Mutations in a minibinder against an IPExxxVDY family protein

The target is an IPExxxVDY family protein from unclassified Bacteroidota.

Target sequence: MKKKVIKLQINTEFKLIGIVSRLSAYKLSWLFNKEINTEFKQTHDLVLKSPGKDKVFVVFESDTNKDVTYRLIENKNDSGTLIRQLSNVDFLLKIDGGFSDKNIEHLIKKMRSIDDIIASLSIDILTLKQKEISLLN

Starting binder sequence: SFTEKDAEESLKRVQEAKKKGKPLAPPFFIPTPDGRGLNVKLNKFTLDEIEQMLRKTLKAMREQ

Predicted starting complex, target first:
């Protein structure tokens, strides 16, 4: 029996890392620029319309490597949670481009060596709903 | 909600597992500083990595 291939309306060719840290998005982006040699710059916030008050999540983007783009996305703050099934991680690092599984493992180990990063873990994006994936594009 | 005491007990469990060469019993949650738990897949983490996460959590909880 052959598995049916469905062409998705949204990009599923990225890698995702969950990050647990008490740092603000601003301090974390600065720390990554210093320790991992990224060039994170704040970009447009992610805004989820919600009854009463909108949920607003800070986003930083780095594209210093022309083959790879990084996007650091706040997952939790006082306004709520962006991806509810991932409520145990504070930030999401989205990686677009030619980034291998071995490069992901190396990056995760590098992040784990940073004292202010309590945990970093690869997230299998196939476990996410299409609606959740679309929030990250 | 997970407390500092819960994190200390989890660290003891990991230290004893390392000392006796025995695996951790699933499910195993790593308390985060905000009192929530991270459900770790035990085959994705070594005992040393779990210990490191618990020590970082305890440090963060104590330095509020």
């Amino acid at each position: 029996m052959k598995k049916k291939v469905i062409k998705l309306q949204i990009n599923t060719e990225f890698k995702l890392i969950g990050i647990v840290s008490r740092l603000s998005a601003y301090k974390l982006s600065w720390l990554f620029n210093k320790e991992i040699n990224t060039e994170f710059k704040q970009t447009h916030d992610l805004v989820l319309k919600s009854p009463g008050k909108d949920k607003v999540f800070v986003v930083f983007e780095s594209d210093t490597n022309k083959d790879v783009t990084y996007r650091l996305i706040e997952n939790k703050n006082d306004s709520g949670t962006l991806i509810r099934q991932l409520s145990n991680v504070d930030f999401l690092l989205k990686i677009d481009g030619g980034f291998s599984d071995k490069n992901i493992e190396h990056l995760i180990k590098k992040m784990r060596s940073i004292d202010d990063i309590i945990a970093s873990l690869s997230i299998d994006i196939l476990t996410l709903k299409q609606k959740e994936i679309s929030l990250l594009n | 909600s997970f407390t500092e005491k819960d994190a200390e007990e989890s660290l003891k469990r990991v230290q004893e597992a390392k000392k006796k060469g025995k695996p951790l019993a699933p499910p195993f949650f790593i308390p985060t500083p905000d009192g929530r738990g991270l459900n770790v897949k035990l085959n994705k983490f070594t005992l040393d990595e779990i210990e490191q996460m618990l020590r970082k959590t305890l440090k963060a909880m104590r330095e509020q």

All structures and binding effects are predictions, not measurements, and may be mistaken.

1. F2Y+N39P is predicted to strengthen binding over the starting design and becomes the template, the best design so far, against which the next candidate is compared. In the binder's second strand, P39 grazes target N88, whereas asparagine had no stable contact; loop position 2 stays off the interface. Binder L38 gains packing against target V20, while binder D34 loses its salt bridge to target K76. Proline may help by restraining the local backbone, though its effect is not isolated.

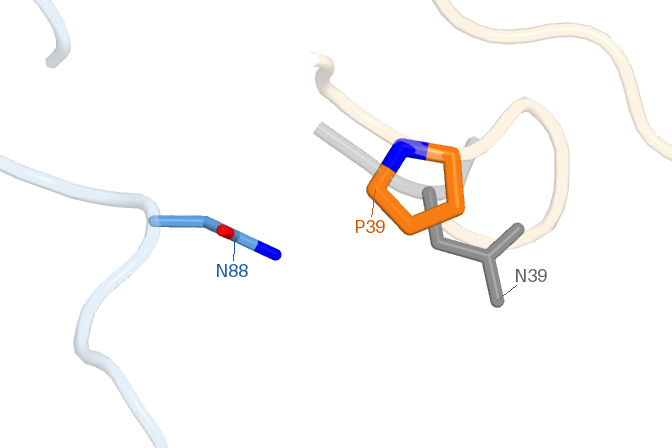
N39P beside target N88, with the old side chain in gray, the new one in orange and target residues in blue. Dashes in these pictures mark polar contacts in a single prediction; the discussion ignores those that don't recur across predictions.

2. P33D+L38T is predicted to weaken binding greatly, and the template stands. Binder loop residue P33 normally rests against target I118, and strand residue L38 against target V20. The candidate cannot be placed reliably, plausibly because polar replacements suit these hydrophobic partners poorly.

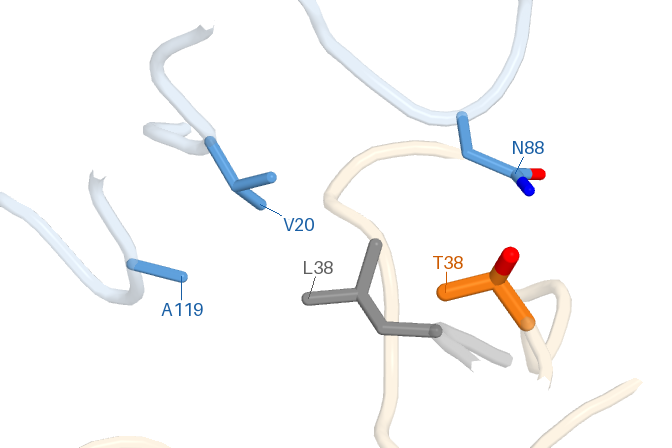
L38T overlaid on the template's pose, with target V20, N88 and A119.

3. With S10K+K44E, a large boost in binding is predicted, and both mutations are kept. Position 10, in the binder's first helix, makes no lasting contact either way. Loop residue E44 now brushes target R112, and binder R36 gains packing against target K76. Reversing a positive charge near arginine may improve the electrostatics, but such modest contacts hardly explain the size of the gain.

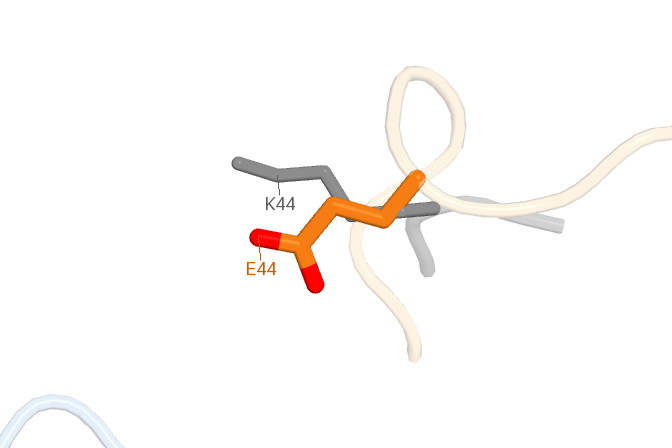
K44E, with no target residue near enough to draw.

4. E9K+P39D is predicted to diminish binding and is dropped. Binder helix position 9 remains off the interface, and D39 skims target N88 as proline did. Binder V40 and F45 gain packing against target L121, while binder P33 loses it against target R22. Losing proline's rigidity could contribute, as could the charge reversal at position 9.

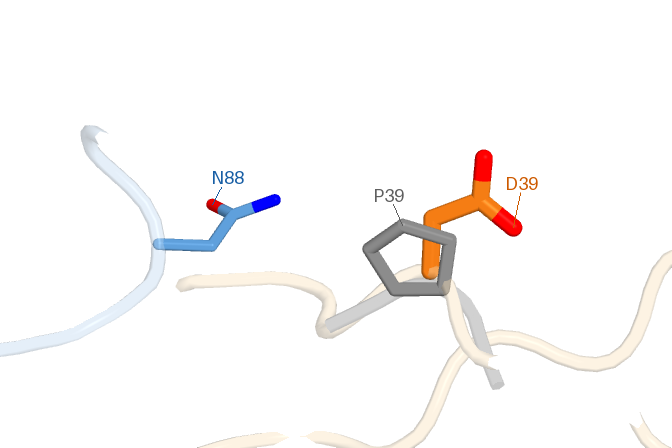
P39D beside target N88.

5. For T32S+A60G, the prediction is sharply weakened binding, so neither mutation is retained. In the binder's first strand, serine lacks threonine's methyl group, and packing against target V20 fades to a light touch. In the second helix, G60 keeps the backbone hydrogen bond to target R22, although glycine may loosen the helix. Binder D34 also approaches target D90, a potentially repulsive pairing.

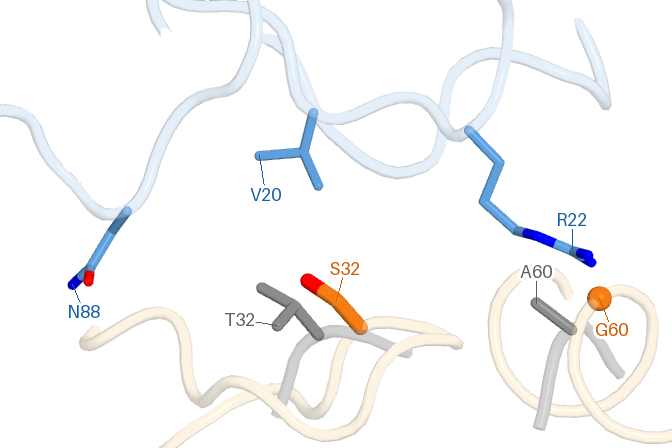
A60G and T32S with target V20, R22 and N88.

6. I30V+Q52K is predicted to boost binding and becomes the template. Binder position 30, in the first strand, has no stable target contact before or after. In the second helix, K52 hydrogen-bonds to the backbone of target R112 just as glutamine did. The contacts leave the gain unexplained.

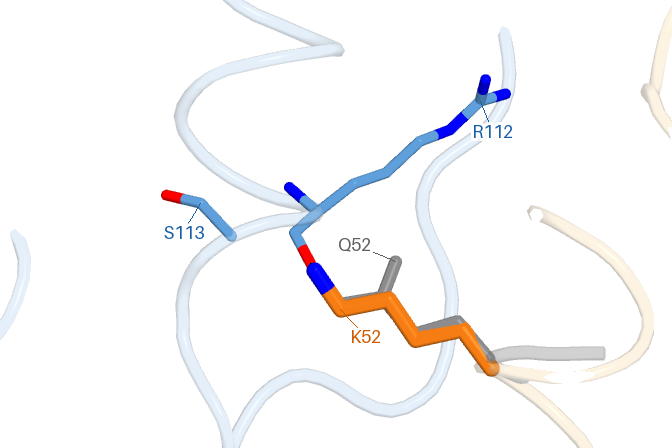
Q52K with target R112 and S113.

7. The candidate L38D+P39A is predicted to diminish binding severely and is set aside. In the template's second strand, L38 nestles against target V20, N88 and L121, and P39 grazes that same asparagine. No dependable binding pose emerges. Placing a charge on this largely hydrophobic patch is probably costly, and removing proline may add to the cost.

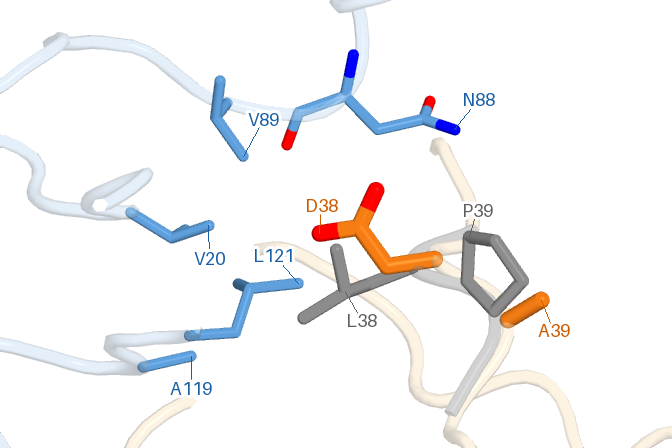
L38D and P39A overlaid on the template's pose, with target V20, N88, V89, A119 and L121.

8. F45R+T57S is predicted to weaken binding greatly, leaving the template unchanged. Binder loop residue F45 lies against target R112, while helix residue T57 only brushes target I118. The candidate's placement is uncertain, but exchanging an aromatic ring for a positive charge beside arginine could turn packing into repulsion.

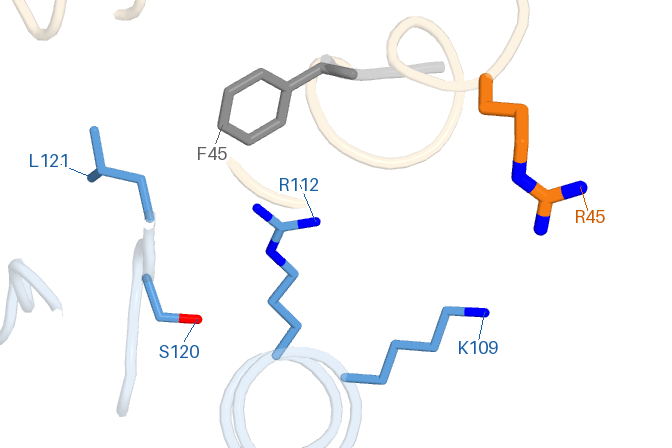
F45R overlaid on the template's pose, with target K109, R112, S120 and L121.

9. F45R+Q64K is also predicted to diminish binding steeply and is discarded. The binder's terminal Q64 makes only glancing contact with target R22 in the template, and the candidate again has no reliable pose. The shared F45R is the likelier cause of both losses, although it is never tested alone.

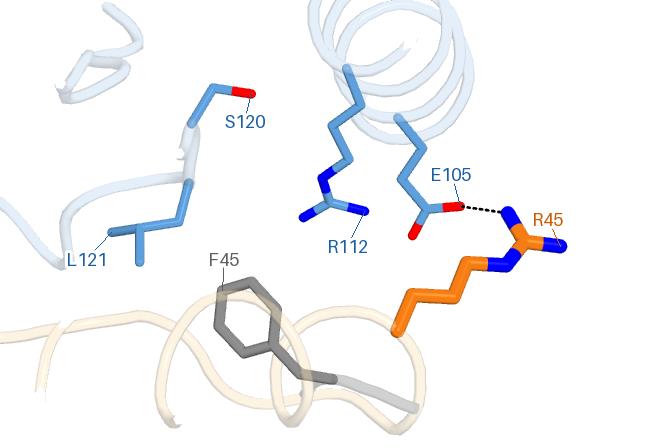
F45R with target E105, R112, S120 and L121.

10. With P33N+K52H, binding is predicted to weaken markedly, and the template stays. Binder N33 keeps proline's packing against target I118 but not R22. Binder H52 trades the hydrogen bond to target R112 for faint contacts with it and target D115. Binder R36 loses packing against target K76 and N88, while binder K59 gains a salt bridge to target D115. Reduced packing around the loop may outweigh that new charge pair.

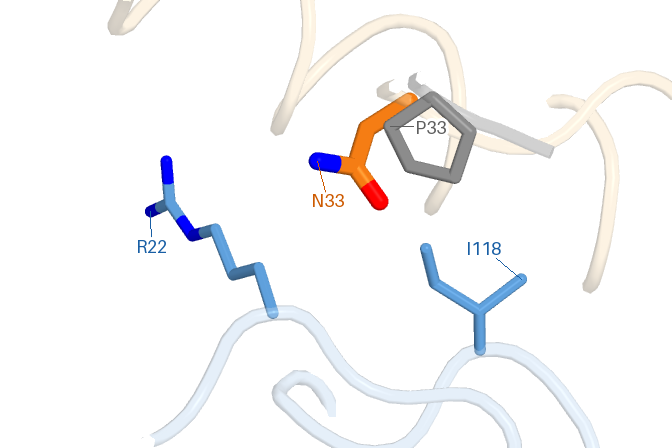
P33N with target R22 and I118.

11. P26A+I50L is predicted to strengthen binding, and both mutations carry forward. Neither binder position, 26 in a loop or 50 in the second helix, holds a target contact before or after. However, binder F45 gains packing against target L121, and binder E49 gains packing and a salt bridge with target K109, suggesting an indirect adjustment of fit. Binder K52 loses its hydrogen bond to target R112, so that bond appears dispensable.

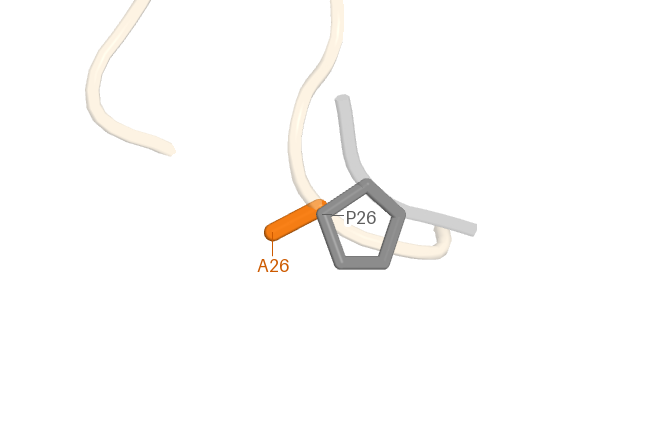
P26A, with no target residue within drawing range.

12. E49W+K56M is predicted to diminish binding greatly and is not adopted. On the template's second helix, E49 forms salt bridges with target K109 and R112, while K56 hydrogen-bonds to the backbone of target R112, I114 and I117. The candidate has no trustworthy placement. Tryptophan lacks the negative charge and methionine the donor group, so either could be responsible.

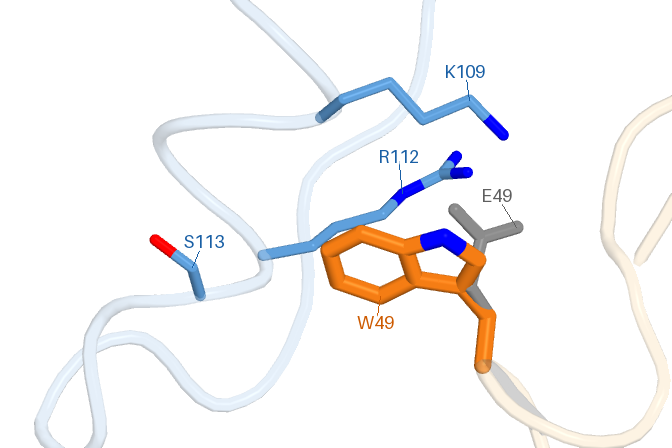
E49W overlaid on the template's pose, with target K109, R112 and S113.

13. For F45K+A60G, much weaker binding is predicted, and the template is retained. Binder F45 normally contacts target R112 and L121, and the backbone of binder A60 bonds to target R22; the new contacts cannot be modelled confidently. Lysine may be repelled by target R112, while glycine may again destabilize the helix.

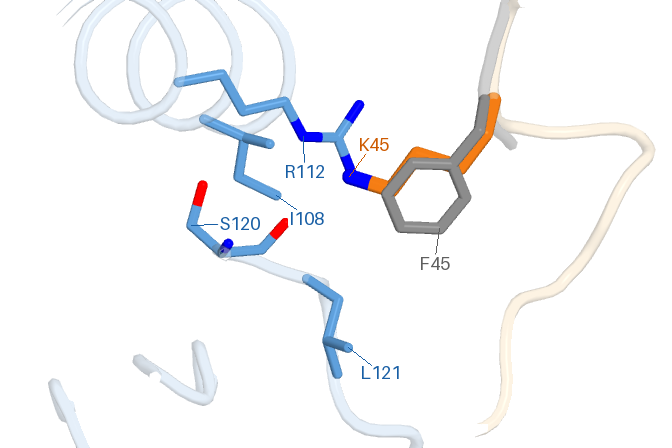
F45K overlaid on the template's pose, with target I108, R112, S120 and L121.

14. L38M+P39T is predicted to weaken binding sharply and is rejected. Binder M38 retains leucine's packing against target N88 and L121 but not V20, and T39 loses proline's light touch on target N88. Binder T32 also loses packing against target V20, and binder R36 gives up packing on target K76 and a hydrogen bond to the backbone of target S87. Binder D34 regains its salt bridge to target K76, yet the strands seem to fit less well, even with position 38 still hydrophobic.

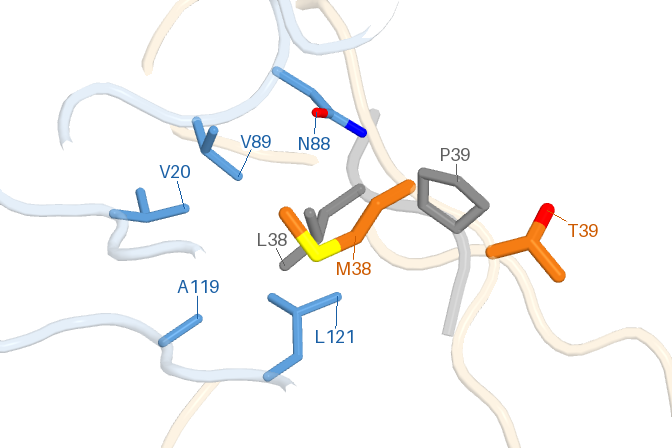
L38M and P39T with target V20, N88, V89, A119 and L121.

15. The candidate F45L+Q64N is predicted to diminish binding and is not kept. Binder L45 packs against target R112 but no longer L121, and the shorter N64 loses glutamine's contact with target R22. Binder E49 loses packing against target K109 and R112, although binder M53 and A60 gain it against target R112 and R22, respectively. Leucine may only partly replace the larger aromatic ring.

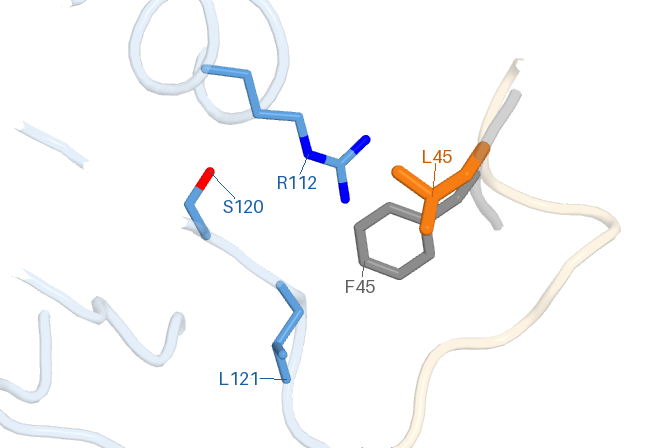
F45L with target R112, S120 and L121.

16. E9A+F29I brings a predicted boost in binding and becomes the template. Binder positions 9 and 29, in the first helix and first strand, have no persistent target contacts in either form. Alanine's preference for helices might help the fold, but the contacts offer no explanation.

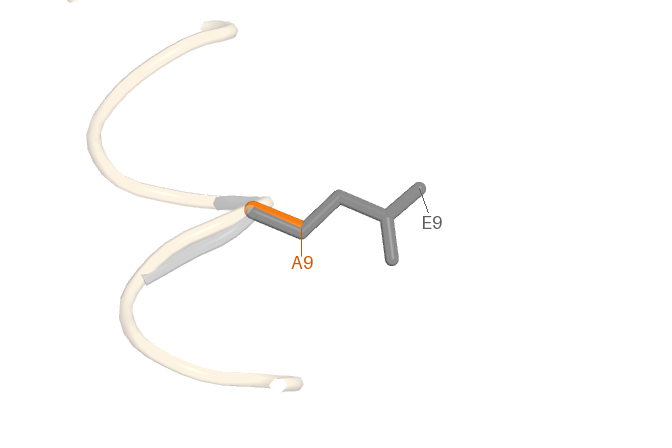
E9A, with no target residue close enough to show.

17. L38F+K56F is predicted to weaken binding severely, so the template holds. There, binder L38 rests against target L121, and binder K56 adds packing against target D115 and I118 to its hydrogen bonds. The candidate cannot be positioned with confidence. Phenylalanine may be too bulky at 38, and its ring cannot supply those bonds at 56.

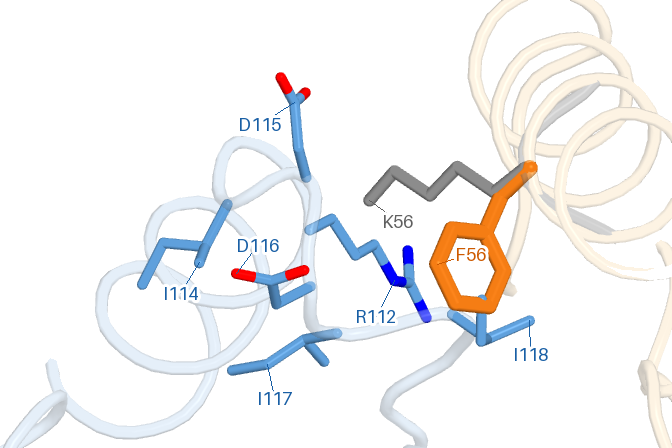
K56F overlaid on the template's pose, with target R112, I114, D115, D116, I117 and I118.

18. With E49K+K56P, binding is predicted to diminish greatly, and neither mutation is kept. No reliable pose is found. Binder K49 would face target K109 and R112 with a like charge in place of glutamate's salt bridges, while P56 removes the amino group that bonds to the target backbone and may distort the second helix.

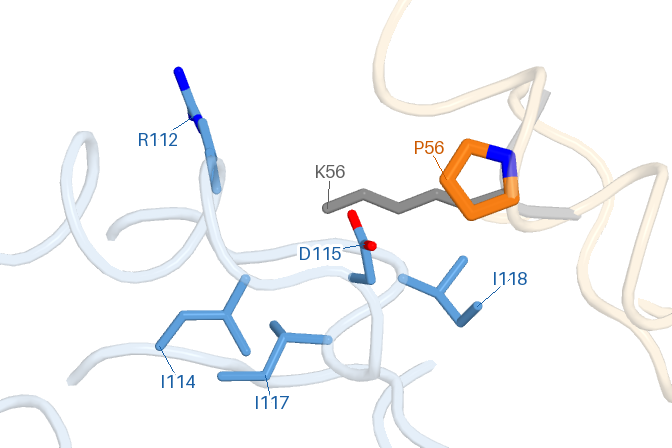
K56P overlaid on the template's pose, with target R112, I114, D115, I117 and I118.

The best design overall is candidate 16, carrying F2Y+E9A+S10K+P26A+F29I+I30V+N39P+K44E+I50L+Q52K. It is predicted to bind far more strongly than the starting design, and its interface is modelled with confidence.

Final binder sequence: SYTEKDAEAKLKRVQEAKKKGKPLAAPFIVPTPDGRGLPVKLNEFTLDELEKMLRKTLKAMREQ

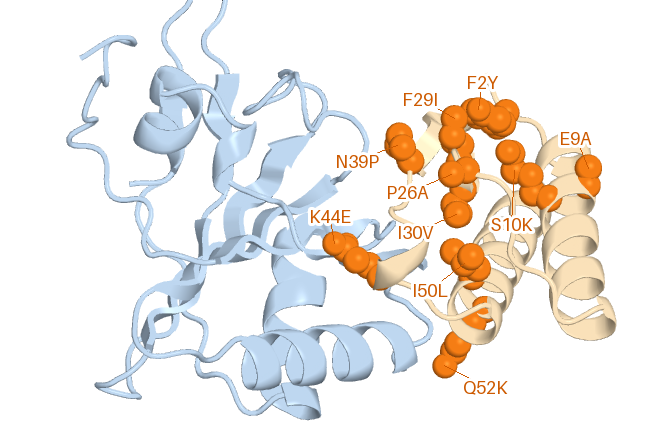
The final complex, with the target in pale blue, the binder in pale orange and side chains that differ from the start as orange spheres.

The predictions favor a binder that covers the target's hydrophobic strand residues: T32 against target V20, P33 against target I118, M53 against target A119, and leucine at 38 and aromatic F45 against target L121. They also favor acidic E49 between target K109 and R112, with E44 nearby, and lysine at 56 to donate hydrogen bonds to the backbone of target R112, I114 and I117. Binder R36 and G37 bond to target N88, with R36 also pairing with target D90, while binder A60 and E63 engage target R22. Proline is the preferred residue among those tried at binder position 39.

Because mutations come in pairs, individual preferences remain inferences. The predictions argue against polar replacements at binder positions 33 and 38, positive charge at 45 or 49, glycine at 60, and loss of K56. They favor preserving these central contacts while varying the rim of the interface and the scaffold behind it.